Engineer: I want to learn what makes an antibody bind this target better. The sequences, numbered sequentially along each chain, are:
Target, a putative redox-active protein from bacteria: MNERIKKAVENYTSGYNCAQSILCAYSSTIGMTESEAYRLAEGFGSGMGGLQETCGAVSGMFTVLSYLNSDGTPGSKKTRGITYKKVRDSAGKFKDLYGSLICREILLNNDGIGCVKKVEDAAKILELFLADSQKDKVSPSEKAVNE
Starting antibody, heavy-chain and light-chain variable domains: VH: DVQLQESGPSLVKPSQTLSLTCSVTGDVSSIDQVSWIRKFPGNRLEYMGYVTIIGFTNYNPSLKSRISITRDTSKNQYYLDLNSVTTEDTATYYCANAELDYWGQGTLVTVSA VL: DIVLTQSPATLSVTPGNSVSLSCRASQSVGRWLHWYQQKSHESPRLLIKYASKLESGIPSRFSGSGSGTDFTLSINSVETEDFGMYFCQQSDRYPFTFGGGTKLEIK

The predicted pose of the binder on its target:
């Protein structure tokens, strides 16, 4: 089991909610402190504030994918289509496992599957997308010598 | 198990650029960010900044005009460049992972005329 | 930047006795405070993370407590291998910062 996946599972068993478990495990990859990630994700646990809507592991997964793929440029739409596609693709993989993205529907469709397994599976899905991102070219700043 | 190791010159002249390499071996897939930290004479530690495996960077504001941290993912190498060094940049330089639980052995860099 | 102030600067102890090392943050860092040991000619070694979580492989005589601005590292029944430098470090916000260190030495 990959260290990020292990961290996500450990976060949940240490008292993080599902969304915090995912986002905190990937915070260092996307350049966010774990403290910022913990605060950002808190409201998305238990299907967003306990409403049992979108699963917190799914919300965490989508947040990581947004950071991985967005160029962060105000007014730009260059990365929106790619980001939406990756979100949709990841959602499809999660639905293949659980039949839904919605917390209350997952509970109805899946006997005894706890949130820890959903956290683990969301992290496994993220690893597929992270592998693609690591294929980026060396940036110009990576070759500075004798400056 | 992952290993980090710093390499580079041990002596740099004032006004030159200090350039160091962090080589990552072993379980390289466990690294998602590499940080650079330095320890001055007198045991003061300073966090210099990081680069993530996807290229995001953040630099200590005290260094931001002089520092560049880069990576080459195909070589599992991470680089520190510190421009326009002075004798005050004499320190032991470390690379570490994001959680700062895996550190290189450190390399002493002396800035002297 | 968040300033971490460690006290005392030097702590002399006879092996077998217990000690406490202090770290005070200039503003709250919650529980995003970690403790390191560094012996001569070695890299820092993580002992405690999140103020109180003992790192795997660290002897149970080490413990941490506190939150917000005041933190304590305790070593119960100090052993000879425990002598060296101890640093606290905050990860609540960038840049991460370290305390000035406490030297633990034999009395």
């Amino acid at each position: 089991m990959n260290e990020r996946i292990k961290k996500a599972v450990e976060n949940y068993t240490s008292g993080y909610n599902c969304a915090q478990s995912i986002l905190c495990a990937y915070s260092s990859t996307i350049g966010m402190t774990e403290s910022e990630a913990y605060r950002l994700a808190e409201g998305f646990g238990s299907g967003m504030g306990g409403l049992q809507e979108t699963c917190g592991a799914v919300s965490g997964m989508f947040t990581v994918l947004s950071y991985l793929n967005s160029d962060g440029t105000p007014g730009s739409k260059k990365t929106r289509g790619i980001t939406y596609k990756k979100v949709r693709d990841s959602a499809g993989k999660f639905k293949d496992l659980y039949g839904s993205l919605i917390c209350r529907e997952i509970l109805l469709n899946n006997d005894g599957i706890g949130c820890v397994k959903k956290v683990e599976d969301a992290a496994k899905i993220l690893e597929l997308f992270l592998a693609d991102s690591q294929k980026d070219k060396v940036s110009p700043s990576e070759k500075a010598v004798n400056e | 198990d992952v290993q980090l190791q710093e390499s580079g010159p041990s002596l740099v002249k004032p006004s030159q650029t200090l350039s160091l390499t962090c080589s990552v071996t072993g379980d390289v897939s466990s690294i998602d960010q590499v940080s650079w930290i330095r320890k001055f004479p007198g045991n003061r530690l300073e966090y210099m900044g990081y680069v993530t495996i996807i290229g995001f960077t953040n630099y200590n504001p005290s260094l931001k005009s002089r520092i560049s941290i880069t990576r080459d993912t195909s070589k599992n190498q991470y680089y520190l460049d510190l421009n326009s060094v002075t004798t005050e940049d004499t320190a032991t330089y470390y690379c570490a992972n994001a959680e700062l639980d895996y550190w290189g052995q450190g390399t002493l860099v002396t800035v002297s005329a | 930047d968040i300033v971490l102030t460690q006290s005392p600067a030097t702590l002399s102890v006879t092996p077998g006795n217990s000690v406490s090392l202090s770290c005070r943050a200039s503003q709250s860092v919650g529980r995003w405070l970690h403790w390191y040991q560094q012996k001569s000619h070695e890299s820092p070694r993580l002992l405690i993370k999140y103020a109180s979580k003992l790192e795997s492989g660290i002897p149970s005589r080490f413990s941490g407590s506190g939150s917000g601005t005041d933190f304590t590292l305790s070593i119960n029944s100090v052993e000879t291998e425990d002598f060296g430098m101890y640093f606290c470090q905050q990860s609540d916000r960038y840049p991460f910062t370290f305390g000035g260190g406490t030297k633990l030495e034999i009395k």
How does the starting design sit?

Analyst: The heavy-chain covers target residues S28 to G31: D32 and Q33 hydrogen-bond around S28 and T29, Y50 and T52 reach backbone at G31 and T29, and F56 packs on I30. The light-chain takes the neighboring helix, with W32 against E34, S35 and Y38, Y50 bonding to K7 and E34, and D92 pairing with R39. Structures and binding changes alike come from a model scoring predicted interfaces; nothing here is measured.

Engineer: Round one is light-chain F96->L, in CDR-L3. Might this variant be expected to bind the target more poorly?

Analyst: F96 only grazes the target's T33. Yes, much poorer binding is expected, so the starting design remains the best design so far. The model finds no reliable placement for the variant, and so little lost contact doesn't explain the drop. Perhaps the flat ring supports the loop's shape in a way leucine can't.

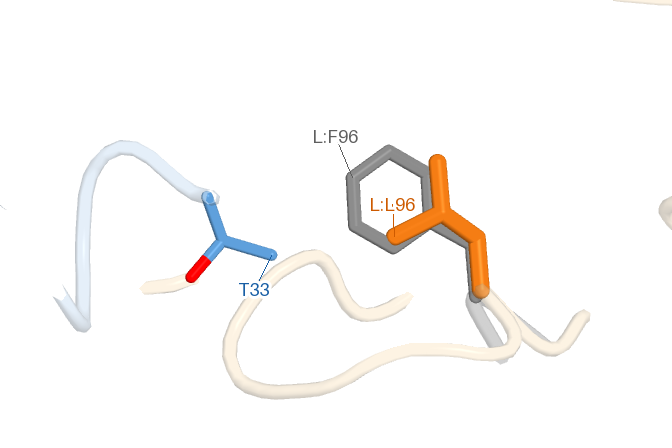
Light-chain F96->L near target T33, with the old side chain gray, the new one orange and the target blue. Dashes in these pictures mark polar contacts in a single prediction; some don't hold up in repeat predictions, and the text doesn't count them.

Engineer: Next, heavy-chain D32->K with light-chain Y94->F. In the computational model, do these changes tighten or loosen the complex?

Analyst: D32 hydrogen-bonds to the target's S28 and T29, and Y94 packs on T33. The pair loosens the complex badly, and neither change is kept. Again there is no trustworthy pose to read. Lysine reverses the charge at 32, possibly unwelcome with the target's R4 nearby, but the two changes can't be separated.

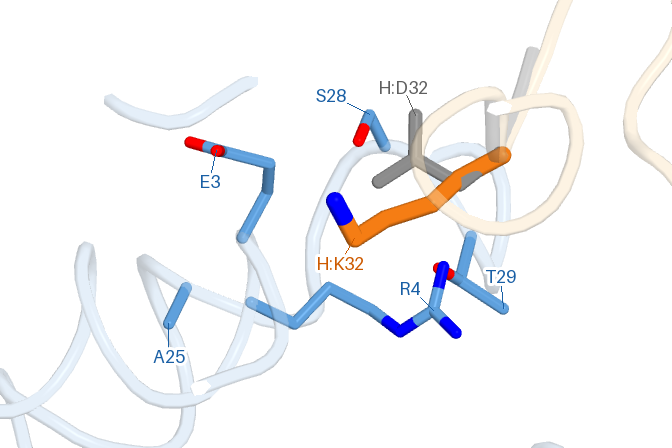
Heavy-chain D32->K laid onto the earlier design's pose, with target E3, R4, A25, S28 and T29.

Engineer: Now heavy-chain F56->R, in CDR-H2, with light-chain Y94->Q. Should I expect a boost in binding?

Analyst: F56 packs on the target's I30, and Y94 on T33. Yes, a boost is predicted, and this pair becomes the best design so far. R56 hydrogen-bonds to the backbone of I30, Y67, L68 and S70 and packs on L68, while Q94 hardly meets T33. Arginine's long, polar side chain probably suits that exposed backbone, though the gain belongs to the pair.

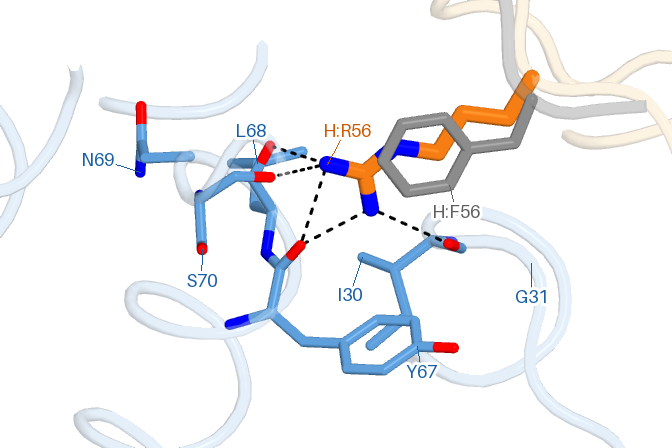
Heavy-chain F56->R with target I30, G31, Y67, L68, N69 and S70.

Engineer: Then heavy-chain E99->Y, in the short CDR-H3. Might it be expected to bind more poorly?

Analyst: E99 has only a slight contact with the target's K7. No; it should bind better, and the change is carried forward. Y99 packs on K7 and E34 and hydrogen-bonds to S28. With a single change, the credit is clear: a large aromatic ring with a hydroxyl likely fills space that glutamate left underused.

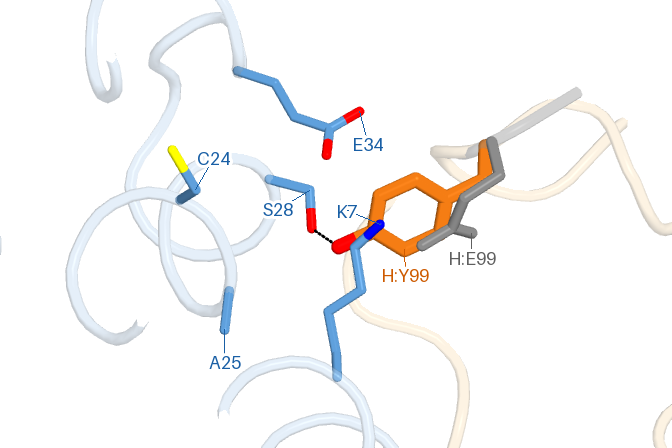
Heavy-chain E99->Y with target K7, C24, A25, S28 and E34.

Engineer: What about heavy-chain R56->F, restoring the original residue, plus light-chain Y50->N? Does the modelled complex tighten or loosen?

Analyst: R56 holds the backbone of the target's I30, Y67 and L68; light-chain Y50 bonds to K7 and E34. The complex loosens greatly, so the best design so far stands. F56 packs on I30 and P140 but makes no hydrogen bonds, and N50 loses lasting contact. Asparagine is probably too short to replace tyrosine, but the blame is shared.

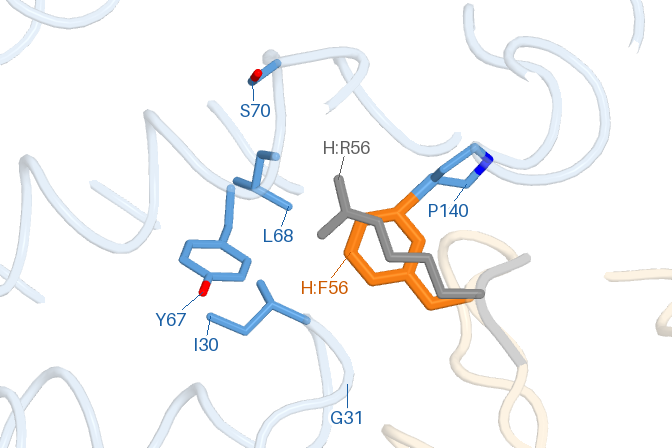
Heavy-chain R56->F with target I30, G31, Y67, L68, S70 and P140.

Engineer: And heavy-chain R56->Y with light-chain D92->F? Should I expect stronger binding?

Analyst: R56 has the backbone bonds just described, and D92 hydrogen-bonds to the target's S35. No, expect a steep decline; neither change is kept. Y56 packs on I30 and keeps a bond only to the backbone of Y67. F92 still meets S35, but it has no charge to offer nearby R39. Either loss may matter.

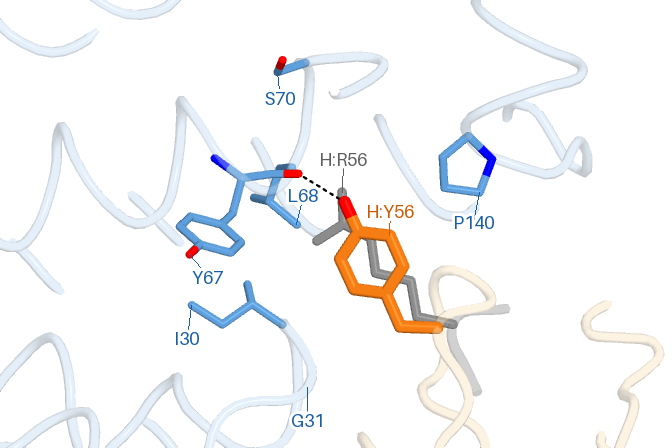
Heavy-chain R56->Y with target I30, G31, Y67, L68, S70 and P140.

Engineer: Round seven is heavy-chain D32->N. Might it be expected to bind more poorly?

Analyst: D32 now forms a salt bridge with the target's R4 and hydrogen-bonds to S28. No; better binding is predicted, and N32 joins the best design so far. It hydrogen-bonds to R4, S28 and T29. Asparagine's neutral amide apparently serves this polar patch well, though the contacts don't fully explain why losing a salt bridge helps.

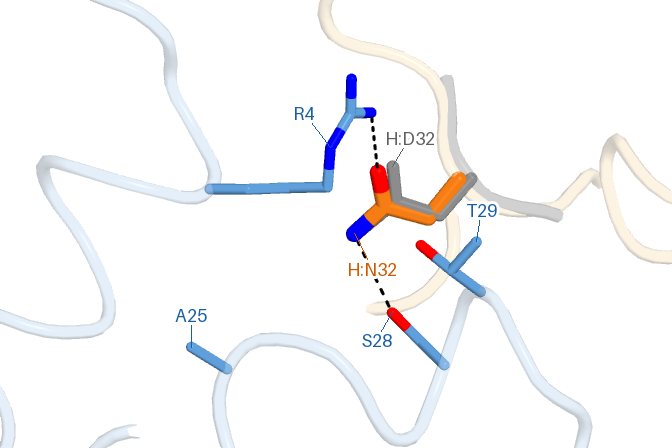
Heavy-chain D32->N with target R4, A25, S28 and T29.

Engineer: Next come heavy-chain S30->Y and light-chain Q94->Y. Do they tighten or loosen the modelled complex?

Analyst: S30 packs on the target's E3, and Q94 skims T33. Neither; predicted binding is about the same, and the best design so far is left as it was. Y30 still packs on E3, and Y94 packs on T33. More ring contact at these places brings no visible gain, at least in this pairing.

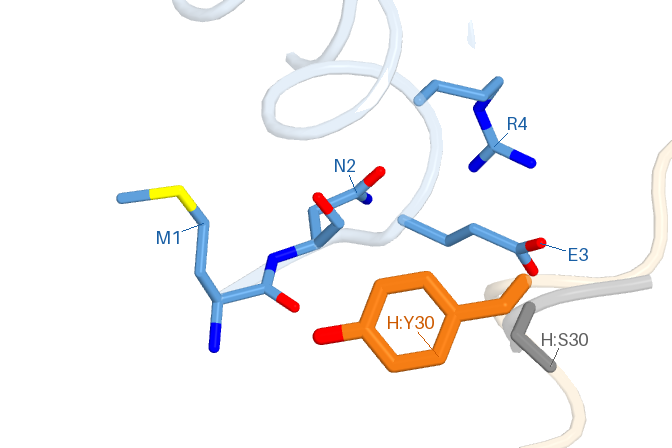
Heavy-chain S30->Y with target M1, N2, E3 and R4.

Engineer: Heavy-chain A98->P, beside Y99. Should I expect a boost?

Analyst: A98 makes only a faint contact with the target's S28. No, expect a sharp decline, so A98 stays. P98 packs on S28, but hydrogen bonds from N32 to R4, T52 to T29 and Y99 to S28 disappear. Proline's rigid ring probably disturbs the short loop.

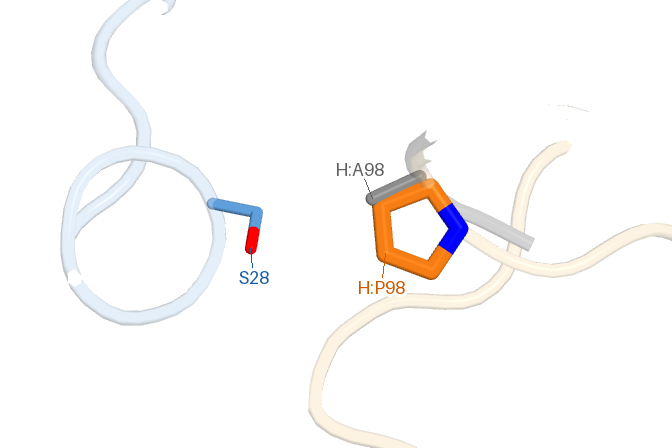
Heavy-chain A98->P with target S28.

Engineer: Now heavy-chain Y50->W and Y99->I together. Might they be expected to bind more poorly?

Analyst: Y50 packs on the target's G31; Y99 packs on K7 and E34 and bonds to S28. Yes, poorer binding is expected, and both tyrosines stay. W50 still packs on G31, while I99 has no steady contact. Isoleucine lacks both ring and hydroxyl, a likely part of the loss, though W50 could contribute.

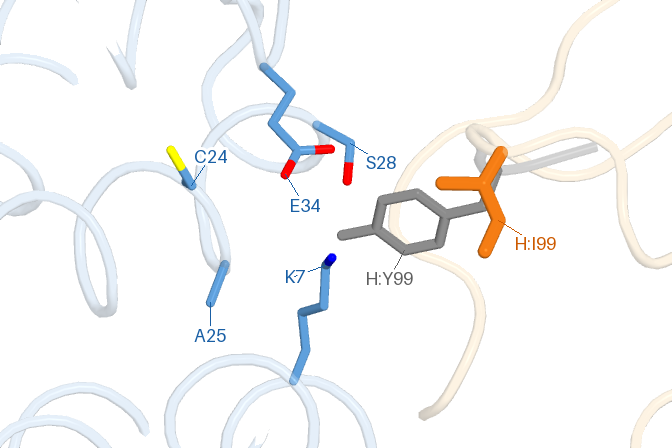
Heavy-chain Y99->I with target K7, C24, A25, S28 and E34.

Engineer: Heavy-chain I31->P with Y99->L?

Analyst: I31 just brushes the target's R4, and Y99 has its contacts with K7, E34 and S28. In the model the complex loosens severely, so neither is adopted. L99 scarcely reaches K7 and E34, and Q33 loses its bond to S28's backbone. Leucine can't hydrogen-bond through its side chain, and proline may stiffen CDR-H1; the round can't apportion the harm.

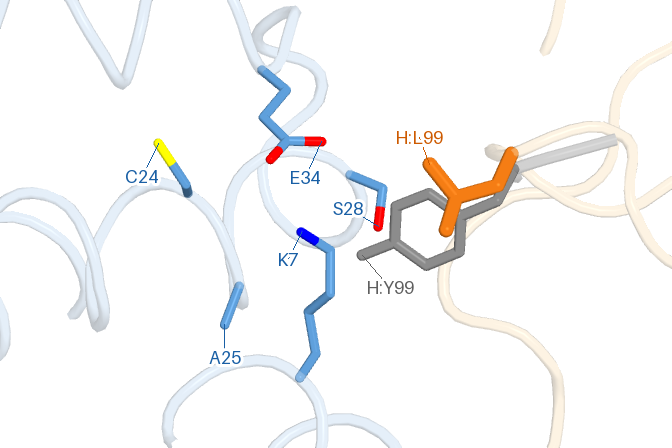
Heavy-chain Y99->L with target K7, C24, A25, S28 and E34.

Engineer: Then heavy-chain I53->N with light-chain D92->S. Should I expect better binding?

Analyst: I53 packs on the target's T29; D92 bonds to S35 and pairs with R39. No, a large decline is predicted, and both originals stay. N53 gains hydrogen bonds to R4 and Q134, but S92 makes only slight contact and the whole pose shifts. Losing the negative charge opposite R39 is one plausible cause, losing I53's greasy packing another.

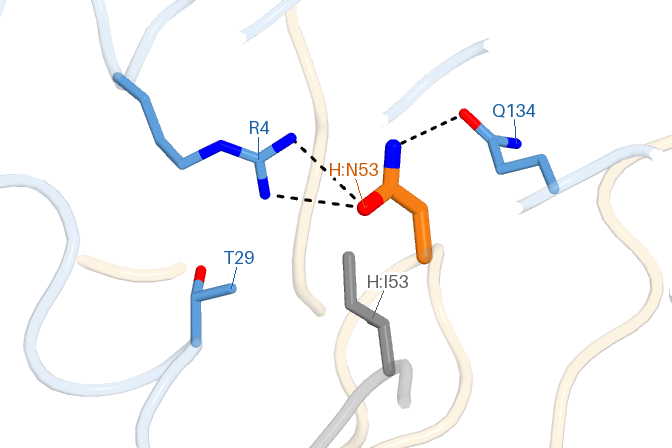
Heavy-chain I53->N with target R4, T29 and Q134.

Engineer: Heavy-chain Y99->P and light-chain F96->L. Might this variant be expected to bind more poorly?

Analyst: Y99 contacts the target's K7, E34 and S28, while F96 lightly touches T33. Yes, poorer binding is expected, and the best design so far holds. Neither new residue keeps steady contact, and a new salt bridge from light-chain K53 to E10 doesn't compensate. Proline has no aromatic ring or hydroxyl to replace tyrosine's, but F96->L may also weigh here.

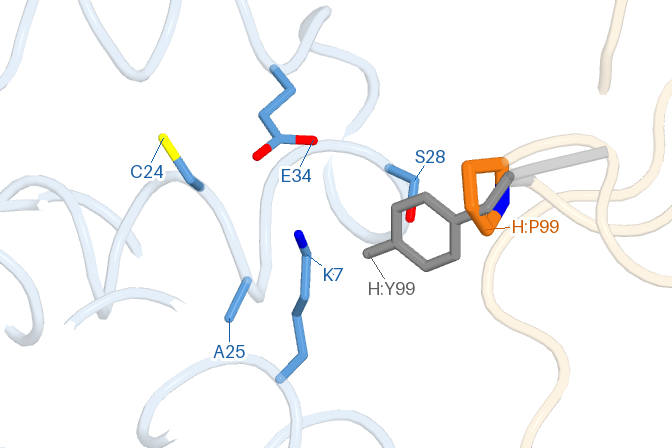
Heavy-chain Y99->P with target K7, C24, A25, S28 and E34.

Engineer: Heavy-chain V28->P with S30->Y, both in CDR-H1. Do they tighten or loosen the complex?

Analyst: V28 has no steady contact, and S30 packs on the target's E3. They tighten it, by prediction, and both are carried forward. P28 lightly touches R4, Y30 packs on E3, and neighboring S29 now packs on N2 and bonds to E3's backbone. Proline may favor a helpful loop shape, but V28->P was never tried alone.

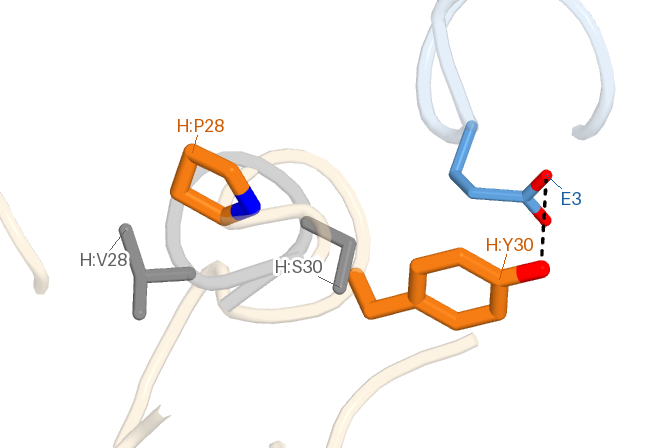
Heavy-chain V28->P and S30->Y with target E3.

Engineer: Which design is best overall, and what does this target want?

Analyst: That last variant, predicted to bind far better than the start:
Best design: VH: DVQLQESGPSLVKPSQTLSLTCSVTGDPSYINQVSWIRKFPGNRLEYMGYVTIIGRTNYNPSLKSRISITRDTSKNQYYLDLNSVTTEDTATYYCANAYLDYWGQGTLVTVSA VL: DIVLTQSPATLSVTPGNSVSLSCRASQSVGRWLHWYQQKSHESPRLLIKYASKLESGIPSRFSGSGSGTDFTLSINSVETEDFGMYFCQQSDRQPFTFGGGTKLEIK

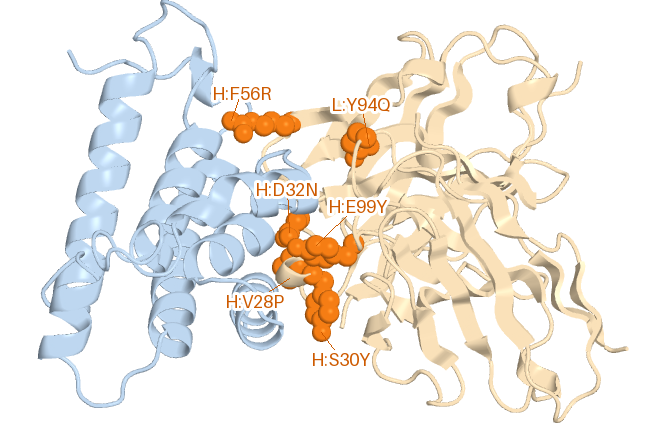
The whole final complex, target pale blue and binder pale orange, with side chains changed from the start as orange spheres.

Analyst: On the heavy-chain, the predictions favor tyrosine at 99, whose ring packs on the target's K7 and E34; glutamate was weaker there, and isoleucine, leucine and proline fared worse in combined changes. Position 32 favors a neutral, hydrogen-bonding asparagine facing R4, S28 and T29. At 56, a long arginine reaching the backbone of I30, Y67 and L68 looks best, though phenylalanine and tyrosine were always tested with partners. Keep I53's greasy contact with T29, with similar doubt, and avoid proline at 98.

On the light-chain, keep an aromatic at 96, even though it scarcely touches the target. Tyrosine at 50, near K7 and E34, and a negative charge at 92, facing S35 and R39, also look worth keeping, though their replacements were never tested alone. Position 94 seems more forgiving.